Side-chain replacements in a minibinder against a ricin B lectin domain

The target, a ricin B lectin domain-containing protein from Actinomycetes: MSFTAPAAGSRVYLVLSTTEAGTAVFGDAVEYFTLGGSSTGPVPGTYRIVNRNSGKPLAIAGNSTADGAEAVQQTGTAAWTVGTVQGDAYTLRYTASGKALDVNGSAATVGLQLWQWSADGGTNQQWYLCPTGDGYYTIAGHDSGLVADVYGRAATGGAQVVQWSANNGPNQQWQLTPA

The starting binder, 94 residues long: LTLTADRVVRDVTNDDGTTYRVTIFRDGDVILRIIRLRFGVDVVVRIDGRTLTIEIANVPATVNVFIDVTFDDGRIYDITQRNGDPDSIRVEQR

Co-folded model of the target and the binder:
């Protein structure tokens, strides 16, 4: 059977179960992925993740190595190691710290400040890189589906990167360029 | 199916000790995921742009299969197959 997503980058969750007749049904597998995203997604590697609106890379404030240091856009050469995880999801690790782009507490709060945290394999550190079709990506959180967004469409260095409802704004679109 | 050399195999162990295997192939714009479940059951997931195709294979006569498909637009589909019978496949939207 076939299903069609309304847009490229839609997330899909599968819960798959097998049982013998007369037994309870339990989940054997949970898989998640995006439609239209991962077949043309980036190969794993080290990239600058450059905001379409401002031309500035995704970075961590002050180039900090601390857990909880805030995600920002910043002029310069900040780079991220983009790696695959199960499903179609990616991890994004800041090269200066080795820490993952992370959603505090797996929260679904629109406007929540994104940050770095020690990599722990949690789903709140898993991202879908969803192509726009013209060389950019949205960066959608596994848990909420909210996208990495430069707050207020700011073009300034040091501006906050938050999670936000997708709206096709260029401040939510990122280009991966080899570092 | 046209398979590429760039396949990925992931073995997953659940908290209860059960295991499944995911084998991922890329063929141009098409992604295939073969999810090997208990009892030798395969679920073949074909991703072609915005189109998701699901096939259930190798289901023993004593085995039932249940697949819950959830999209981020709120659509939920339940796929069931009873007693390994391919004619028993049912799809319901919740």
């Amino acid at each position: 059977m076939s299903f069609t997503a309304p847009a490229a980058g839609s997330r899909v969750y599968l819960v798959l179960s097998t049982t013998e007749a007369g037994t309870a049904v339990f989940g054997d597998a949970v898989e998640y992925f995006t439609l239209g995203g991962s077949s043309t997604g980036p190969v794993p590697g080290t990239y600058r993740i450059v905001n379409r609106n401002s031309g500035k890379p995704l970075a961590i404030a002050g180039n900090s190595t601390a857990d909880g240091a805030e995600a920002v856009q910043q002029t310069g050469t900040a780079a991220w190691t983009v790696g695959t995880v199960q499903g179609d999801a990616y991890t994004l690790r800041y090269t200066a710290s080795g820490k993952a782009l992370d959603v505090n507490g797996s929260a679904a709060t629109v406007g929540l400040q994104l940050w770095q945290w020690s990599a722990d394999g949690g789903t709140n550190q898993q991202w879908y890189l969803c192509p726009t079709g013209d060389g950019y990506y949205t960066i959608a959180g596994h848990d909420s589906g909210l996208v990495a967004d430069v707050y207020g469409r700011a073009a300034t260095g040091g501006a906050q990167v938050v999670q936000w409802s997708a709206n096709n704004g260029p401040n939510q679109q990122w280009q991966l360029t080899p570092a | 199916l046209t398979l590429t050399a760039d396949r990925v195999v992931r073995d997953v162990t659940n908290d209860d000790g059960t295991t499944y295997r995911v084998t991922i192939f890329r063929d141009g714009d098409v992604i295939l995921r073969i999810i090997r479940l208990r009892f030798g059951v395969d679920v073949v997931v074909r991703i072609d742009g915005r189109t998701l195709t699901i096939e259930i294979a190798n289901v023993p006569a004593t085995v039932n299969v249940f697949i819950d498909v959830t999209f981020d637009d709120g659509r939920i589909y339940d796929i069931t197959q009873r007693n390994g019978d391919p004619d028993s496949i049912r799809v319901e939207q919740r």

The binder pairs backbone to backbone with target strands at Met1–Phe3 and Arg11–Thr19, and covers a hydrophobic surface that includes target Phe3, Leu14, Leu16, Phe33 and Leu35. Target Asp28 and Glu31 offer acidic partners nearby. All structures and binding outcomes here are computed, not measured. Each mutant is compared with the parent, the best design so far, and residues are the binder's unless marked as the target's.

Is Gly49Ala/Ile54Ala harmful or helpful?

Result: Harmful, the prediction says, so the parent stays. The mutant has no reliable modelled placement. In the parent, loop residue Gly49 hydrogen-bonds to target Gly36, and Ile54 rests against target Met1 and Phe3. Alanine may restrict the loop or leave the hydrophobic site underfilled.

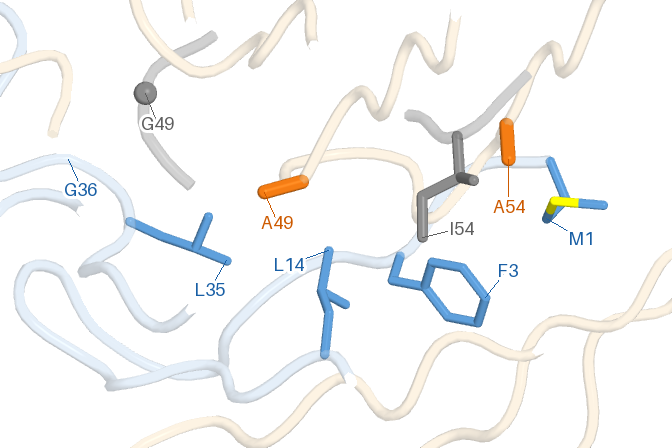
Gly49Ala/Ile54Ala laid onto the parent's pose near target Met1, Phe3 and Gly36, with old side chains gray, new ones orange and target residues blue. Here and below, any dashes link polar atoms that lie close in one sampled model; the text goes by what most predictions agree on, which may be fewer bonds.

Is binding lower or higher after Asn14Lys/Asp15Gly/Thr53Asp/Asp68Leu?

Result: Higher, as modelled, and this becomes the parent. Asn14 bonds to the backbone of target Asp28, whereas Lys14 bonds to that of target Gly27 and lies against target Asp143. Gly15 adds backbone bonds to target Thr123 and Asp143. Asp53 keeps the bond to target Ser2, and Leu68 adds packing on target Val15. A more positive charge near the target's aspartates plausibly helps, though no replacement is tested alone.

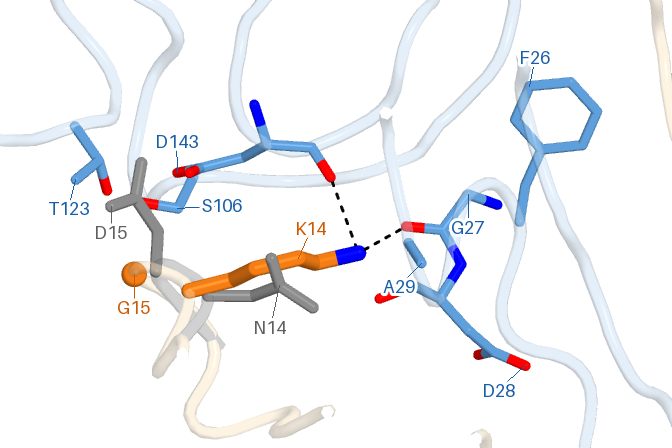
Asn14Lys/Asp15Gly near target Gly27, Asp28, Thr123 and Asp143, with the old binder laid onto the new pose.

Would Val22Arg/Val43His/Arg50His/Leu68Ala hurt the binder's grip?

Result: No, predicted binding holds about steady, and the parent is kept. Arg22 gains a salt bridge to target Glu31, but Arg10 loses its own. His43 meets target Leu16 as valine does. His50 drops arginine's side-chain bonds to the backbone of target Ala5 and Pro6, and Ala68 gives up packing on target Val15. Gains and losses may cancel.

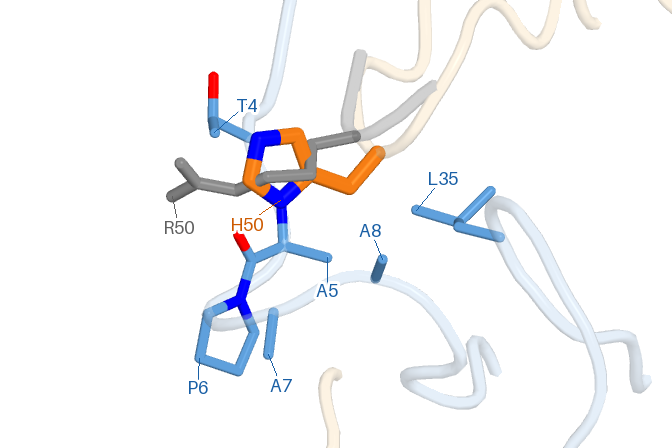
Arg50His beside target Thr4 through Ala8.

Asp16Asn/Phe39Tyr/Val44Ile/Tyr77Phe: good idea or bad idea for binding?

Result: Good idea; computed affinity rises, and all four carry forward. The contacts hardly explain it. Tyr39 still lies on target Thr18 and Glu20, Phe77 stays on target Phe3, Asn16 only grazes the target, and Ile44 makes no lasting contact. Removing a charge at 16 and a hydroxyl beside target Phe3 may help.

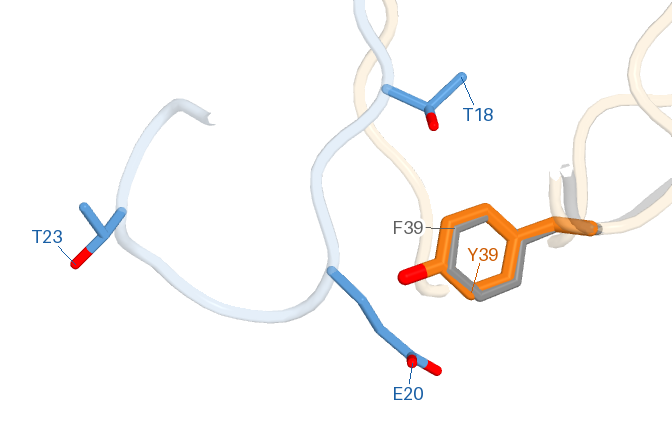
Phe39Tyr with target Thr18, Glu20 and Thr23.

Might Leu52Tyr/Val69Ile make this a weaker binder?

Result: Yes, far weaker in the prediction, and the parent stays. No dependable complex emerges. The parent's Leu52 nests among target Phe3, Val12, Phe33 and Leu35, while Val69 touches target Leu14. A rigid, hydroxyl-bearing ring may not fit that pocket, though the larger Ile69 could also crowd the interface.

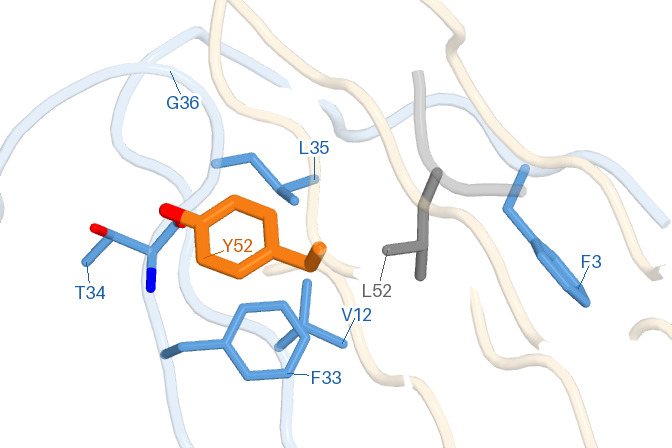
Leu52Tyr laid onto the parent's pose among target Phe3, Val12, Phe33 and Leu35.

Does Leu52Met/Thr70Ile sacrifice binding strength?

Result: No, predicted strength improves greatly, giving a new parent. Met52 meets the same pocket residues as leucine, and Ile70 keeps threonine's backbone pairing and packing with target Tyr13. Elsewhere, Ile76 gains contact with target Asn167. Flexible methionine may fill the pocket better, and isoleucine may offer the tyrosine ring a more hydrophobic partner.

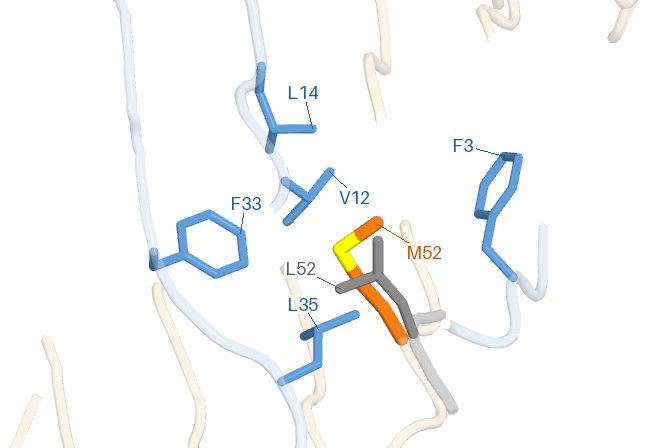
Leu52Met among target Phe3, Val12, Leu14, Phe33 and Leu35.

Is Asn16Asp/Val22Ser/Arg33Lys/Ile76Ala harmful or helpful?

Result: Very harmful, according to the model, so the parent stands. Lys33 preserves arginine's salt bridge to target Glu31, and position 22 remains marginal. However, Asp16 loses the backbone bond that Asn16 now makes to target Ser106, and Ala76 no longer reaches target Ala166, Asn167 and Asn168. These lost loop contacts are the likelier cause.

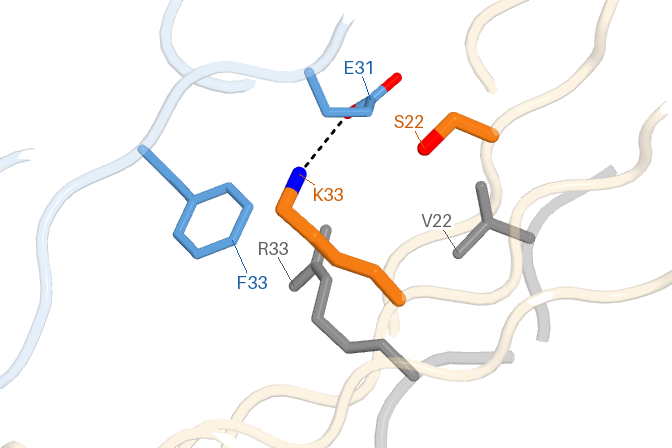
Arg33Lys/Val22Ser near target Glu31 and Phe33.

Is binding lower or higher after Phe66Leu/Leu68Met?

Result: Higher, by computation, and this mutant becomes the parent. Both positions keep their backbone pairing, 66 with target Ser17 and 68 with target Val15. Met68 trades leucine's packing on target Val15 for target Phe26 and Ala166. Its longer reach may help, although Leu66 could contribute too.

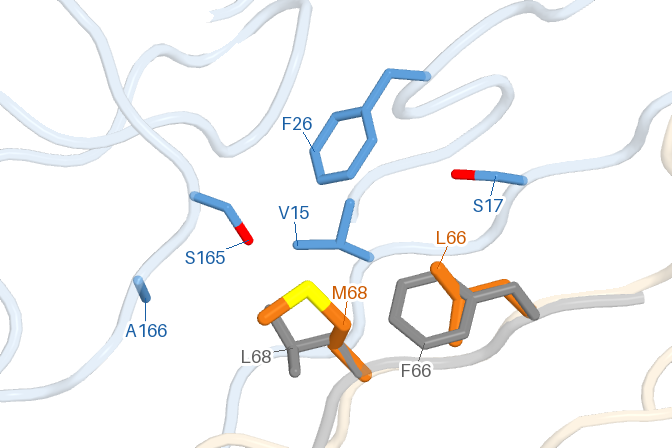
Leu68Met/Phe66Leu near target Val15, Ser17, Phe26 and Ala166.

Would Arg33Glu/Arg50Lys/Glu55Ser/Leu66Arg hurt the binder's grip?

Result: Yes, predicted binding weakens sharply, and the parent is retained. The mutant finds no trustworthy placement. Glu33 would put a negative charge where Arg33 pairs with target Glu31, so repulsion is a reasonable suspect. The other replacements alter Arg50, which bonds to the target's Ala5–Pro6 backbone, the peripheral Glu55, and Leu66, which pairs with target Ser17.

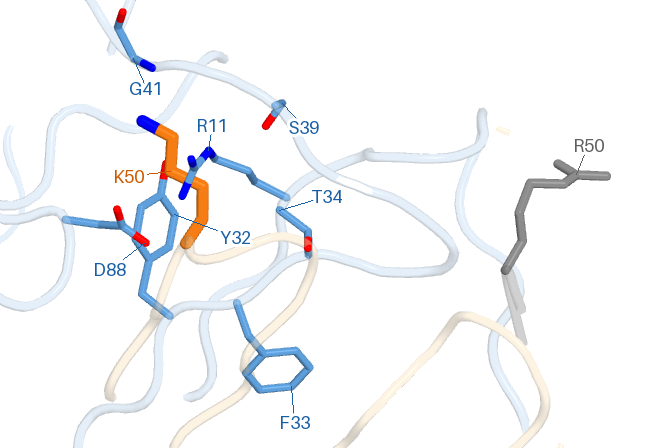
Arg50Lys laid onto the parent's pose, with target Arg11, Tyr32, Phe33 and Thr34 among the residues drawn.

Lys14Asn/Val45Leu/Met52Leu/Met68Arg: good idea or bad idea?

Result: Bad idea; modelled binding drops steeply, so none is kept. Asn14 loses target Asp143, Leu52 loses side-chain contact with target Phe3 and Val12, and Arg68 leaves target Phe26 and Ala166. Leu45 packs more closely on target Leu14 and Phe33, apparently without making up the difference.

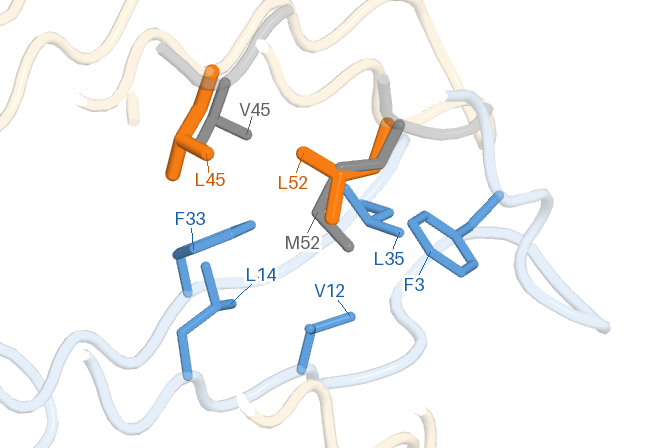
Met52Leu/Val45Leu among target Phe3, Val12, Leu14, Phe33 and Leu35.

Might Leu1Asn/Gly49Asn/Ile54Thr/Met68Tyr make this a weaker binder?

Result: Yes, it is expected to be much weaker, and the parent stays. Position 1 remains without steady contact, and Asn49 keeps the bond to target Gly36. Tyr68 holds target Phe26 but swaps target Ala166 for Val15. Thr54 retains backbone pairing yet stops packing on target Met1 and Phe3, which suggests that this position needs hydrophobic bulk.

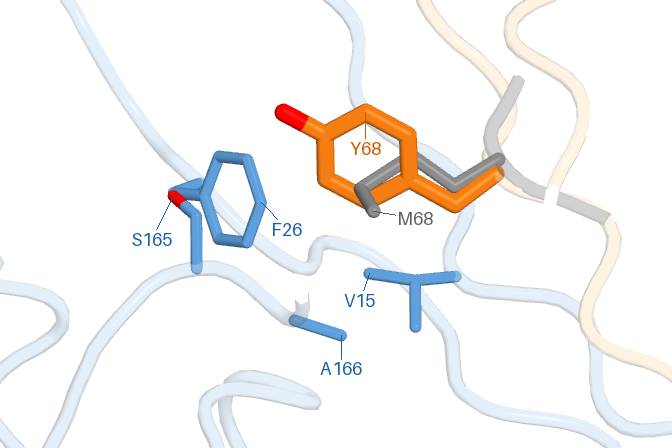
Met68Tyr near target Val15, Phe26 and Ala166.

Does Leu1Arg/Lys14Asp/Leu66Asn/Arg94Ile sacrifice binding strength?

Result: Yes, a great deal of predicted strength, so the parent remains. Asp14 loses lysine's bonds to the backbone of target Gly27, Asp28 and Asp143, and those aspartates probably repel it. Ile94 cannot make arginine's hydrogen bonds to target Ser165 and Ala166. Contacts at positions 1 and 66 are unchanged.

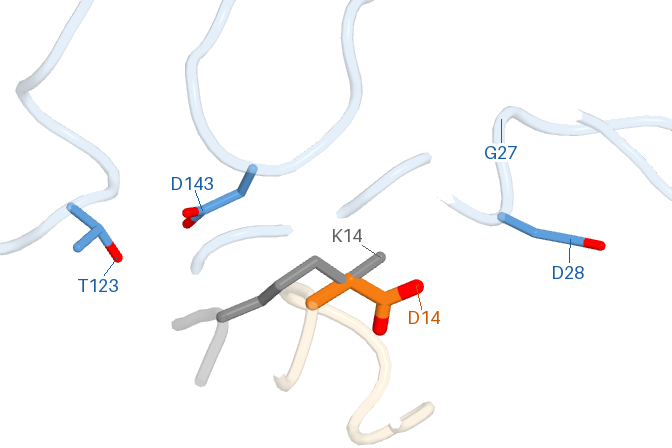
Lys14Asp near target Gly27, Asp28 and Asp143.

Is Ile54Phe/Thr62Asn/Ile70Leu/Arg94Trp harmful or helpful?

Result: Strongly harmful in the model, and the parent is kept. Phe54 shifts its packing from target Met1 to Leu14, while Met52 loses packing on target Phe3, hinting that the ring disturbs this cluster. Asn62 still bonds to target Glu20, and Leu70 still touches target Tyr13. Trp94 exchanges arginine's bonds for contacts with target Asn167 and Asn168.

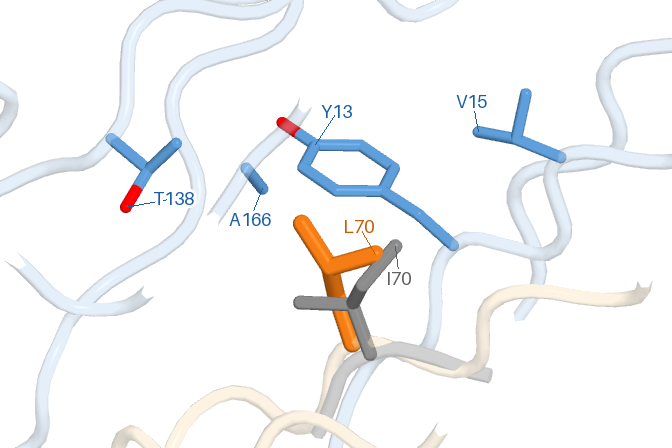
Ile70Leu near target Tyr13, Val15 and Ala166.

Is binding lower or higher after Val43Phe/Ile70Leu/Asp72Arg/Arg94Ile?

Result: Much lower, as predicted, so the parent stands. Phe43 and Leu70 keep their partners, target Leu16 and Tyr13. Arg72 loses aspartate's side-chain contacts with target Arg11, perhaps through like-charge repulsion, and Ile94 again forfeits arginine's hydrogen bonds.

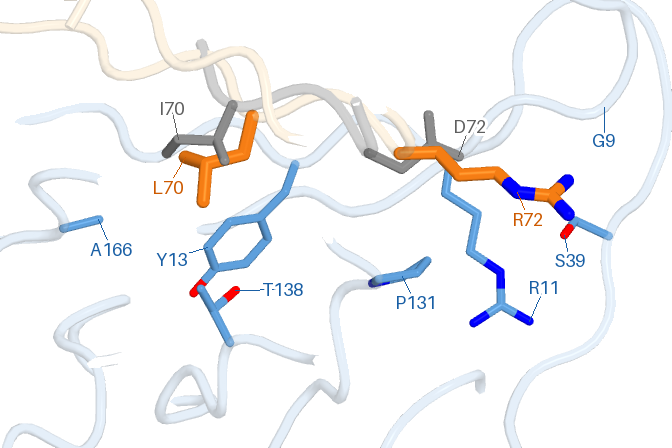
Asp72Arg/Ile70Leu near target Arg11, Tyr13 and Pro131.

Would Glu55Pro/Ile67Val hurt the binder's grip?

Result: Yes, computed binding weakens greatly, and the parent stays. Local contacts say little, since Glu55 only brushes target Met1 and Val67 still meets target Leu16. Proline lacks a backbone amide hydrogen and may distort the strand carrying Met52 and Ile54. Farther off, Lys14 and Gly15 lose their bonds to target Asp143.

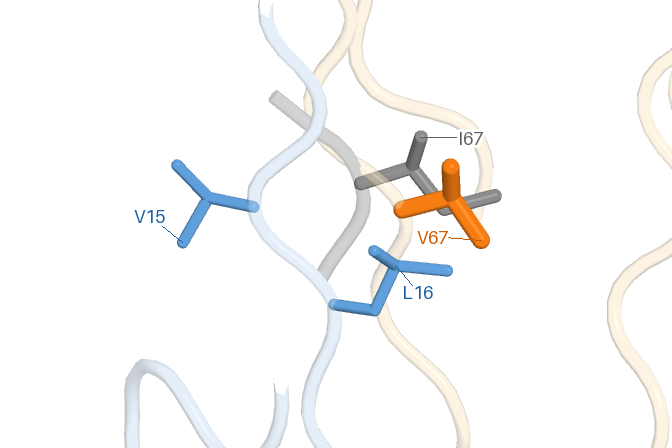
Ile67Val beside target Val15 and Leu16.

The best design is the Phe66Leu/Leu68Met mutant, which inherits the three earlier accepted sets of replacements. It is predicted to bind far better than the start, with a confidently modelled interface.

Its sequence: LTLTADRVVRDVTKGNGTTYRVTIFRDGDVILRIIRLRYGVDVIVRIDGRTMDIEIANVPATVNVLIMVIFDDGRIFDITQRNGDPDSIRVEQR

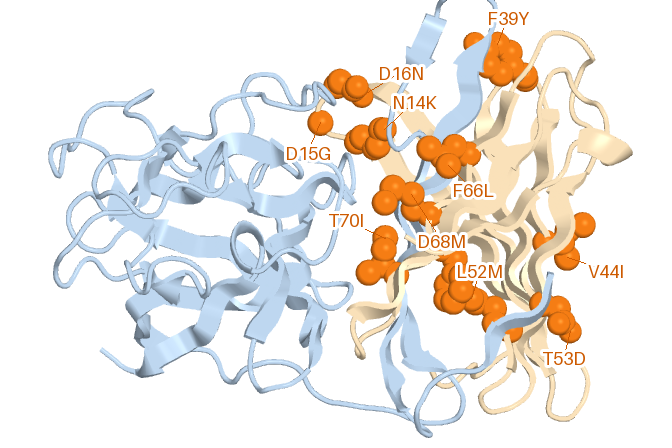
The final complex, with the target pale blue, the binder pale orange and side chains that differ from the start as orange spheres.

The predictions favor a binder that pairs with the target's strands through positions 52, 54 and 64–72, and covers them with well-fitted hydrophobic side chains. That means methionine at 52 in the target's Phe3 pocket, isoleucine at 54 on target Met1 and Phe3, isoleucine at 70 on target Tyr13, and methionine at 68 reaching target Phe26. At the edges, they favor Lys14 and Gly15 by target Asp143, a positive residue at 33 facing target Glu31, Asp72 by target Arg11, and Ile76 and Arg94 on the target's Ser165–Asn168 loop. Because replacements came in groups, each preference is an inference. The changes to avoid appear to be aromatic rings at 52 or 54, small side chains at 54 or 76, charge reversals at 14, 33 or 72, and proline within a pairing strand.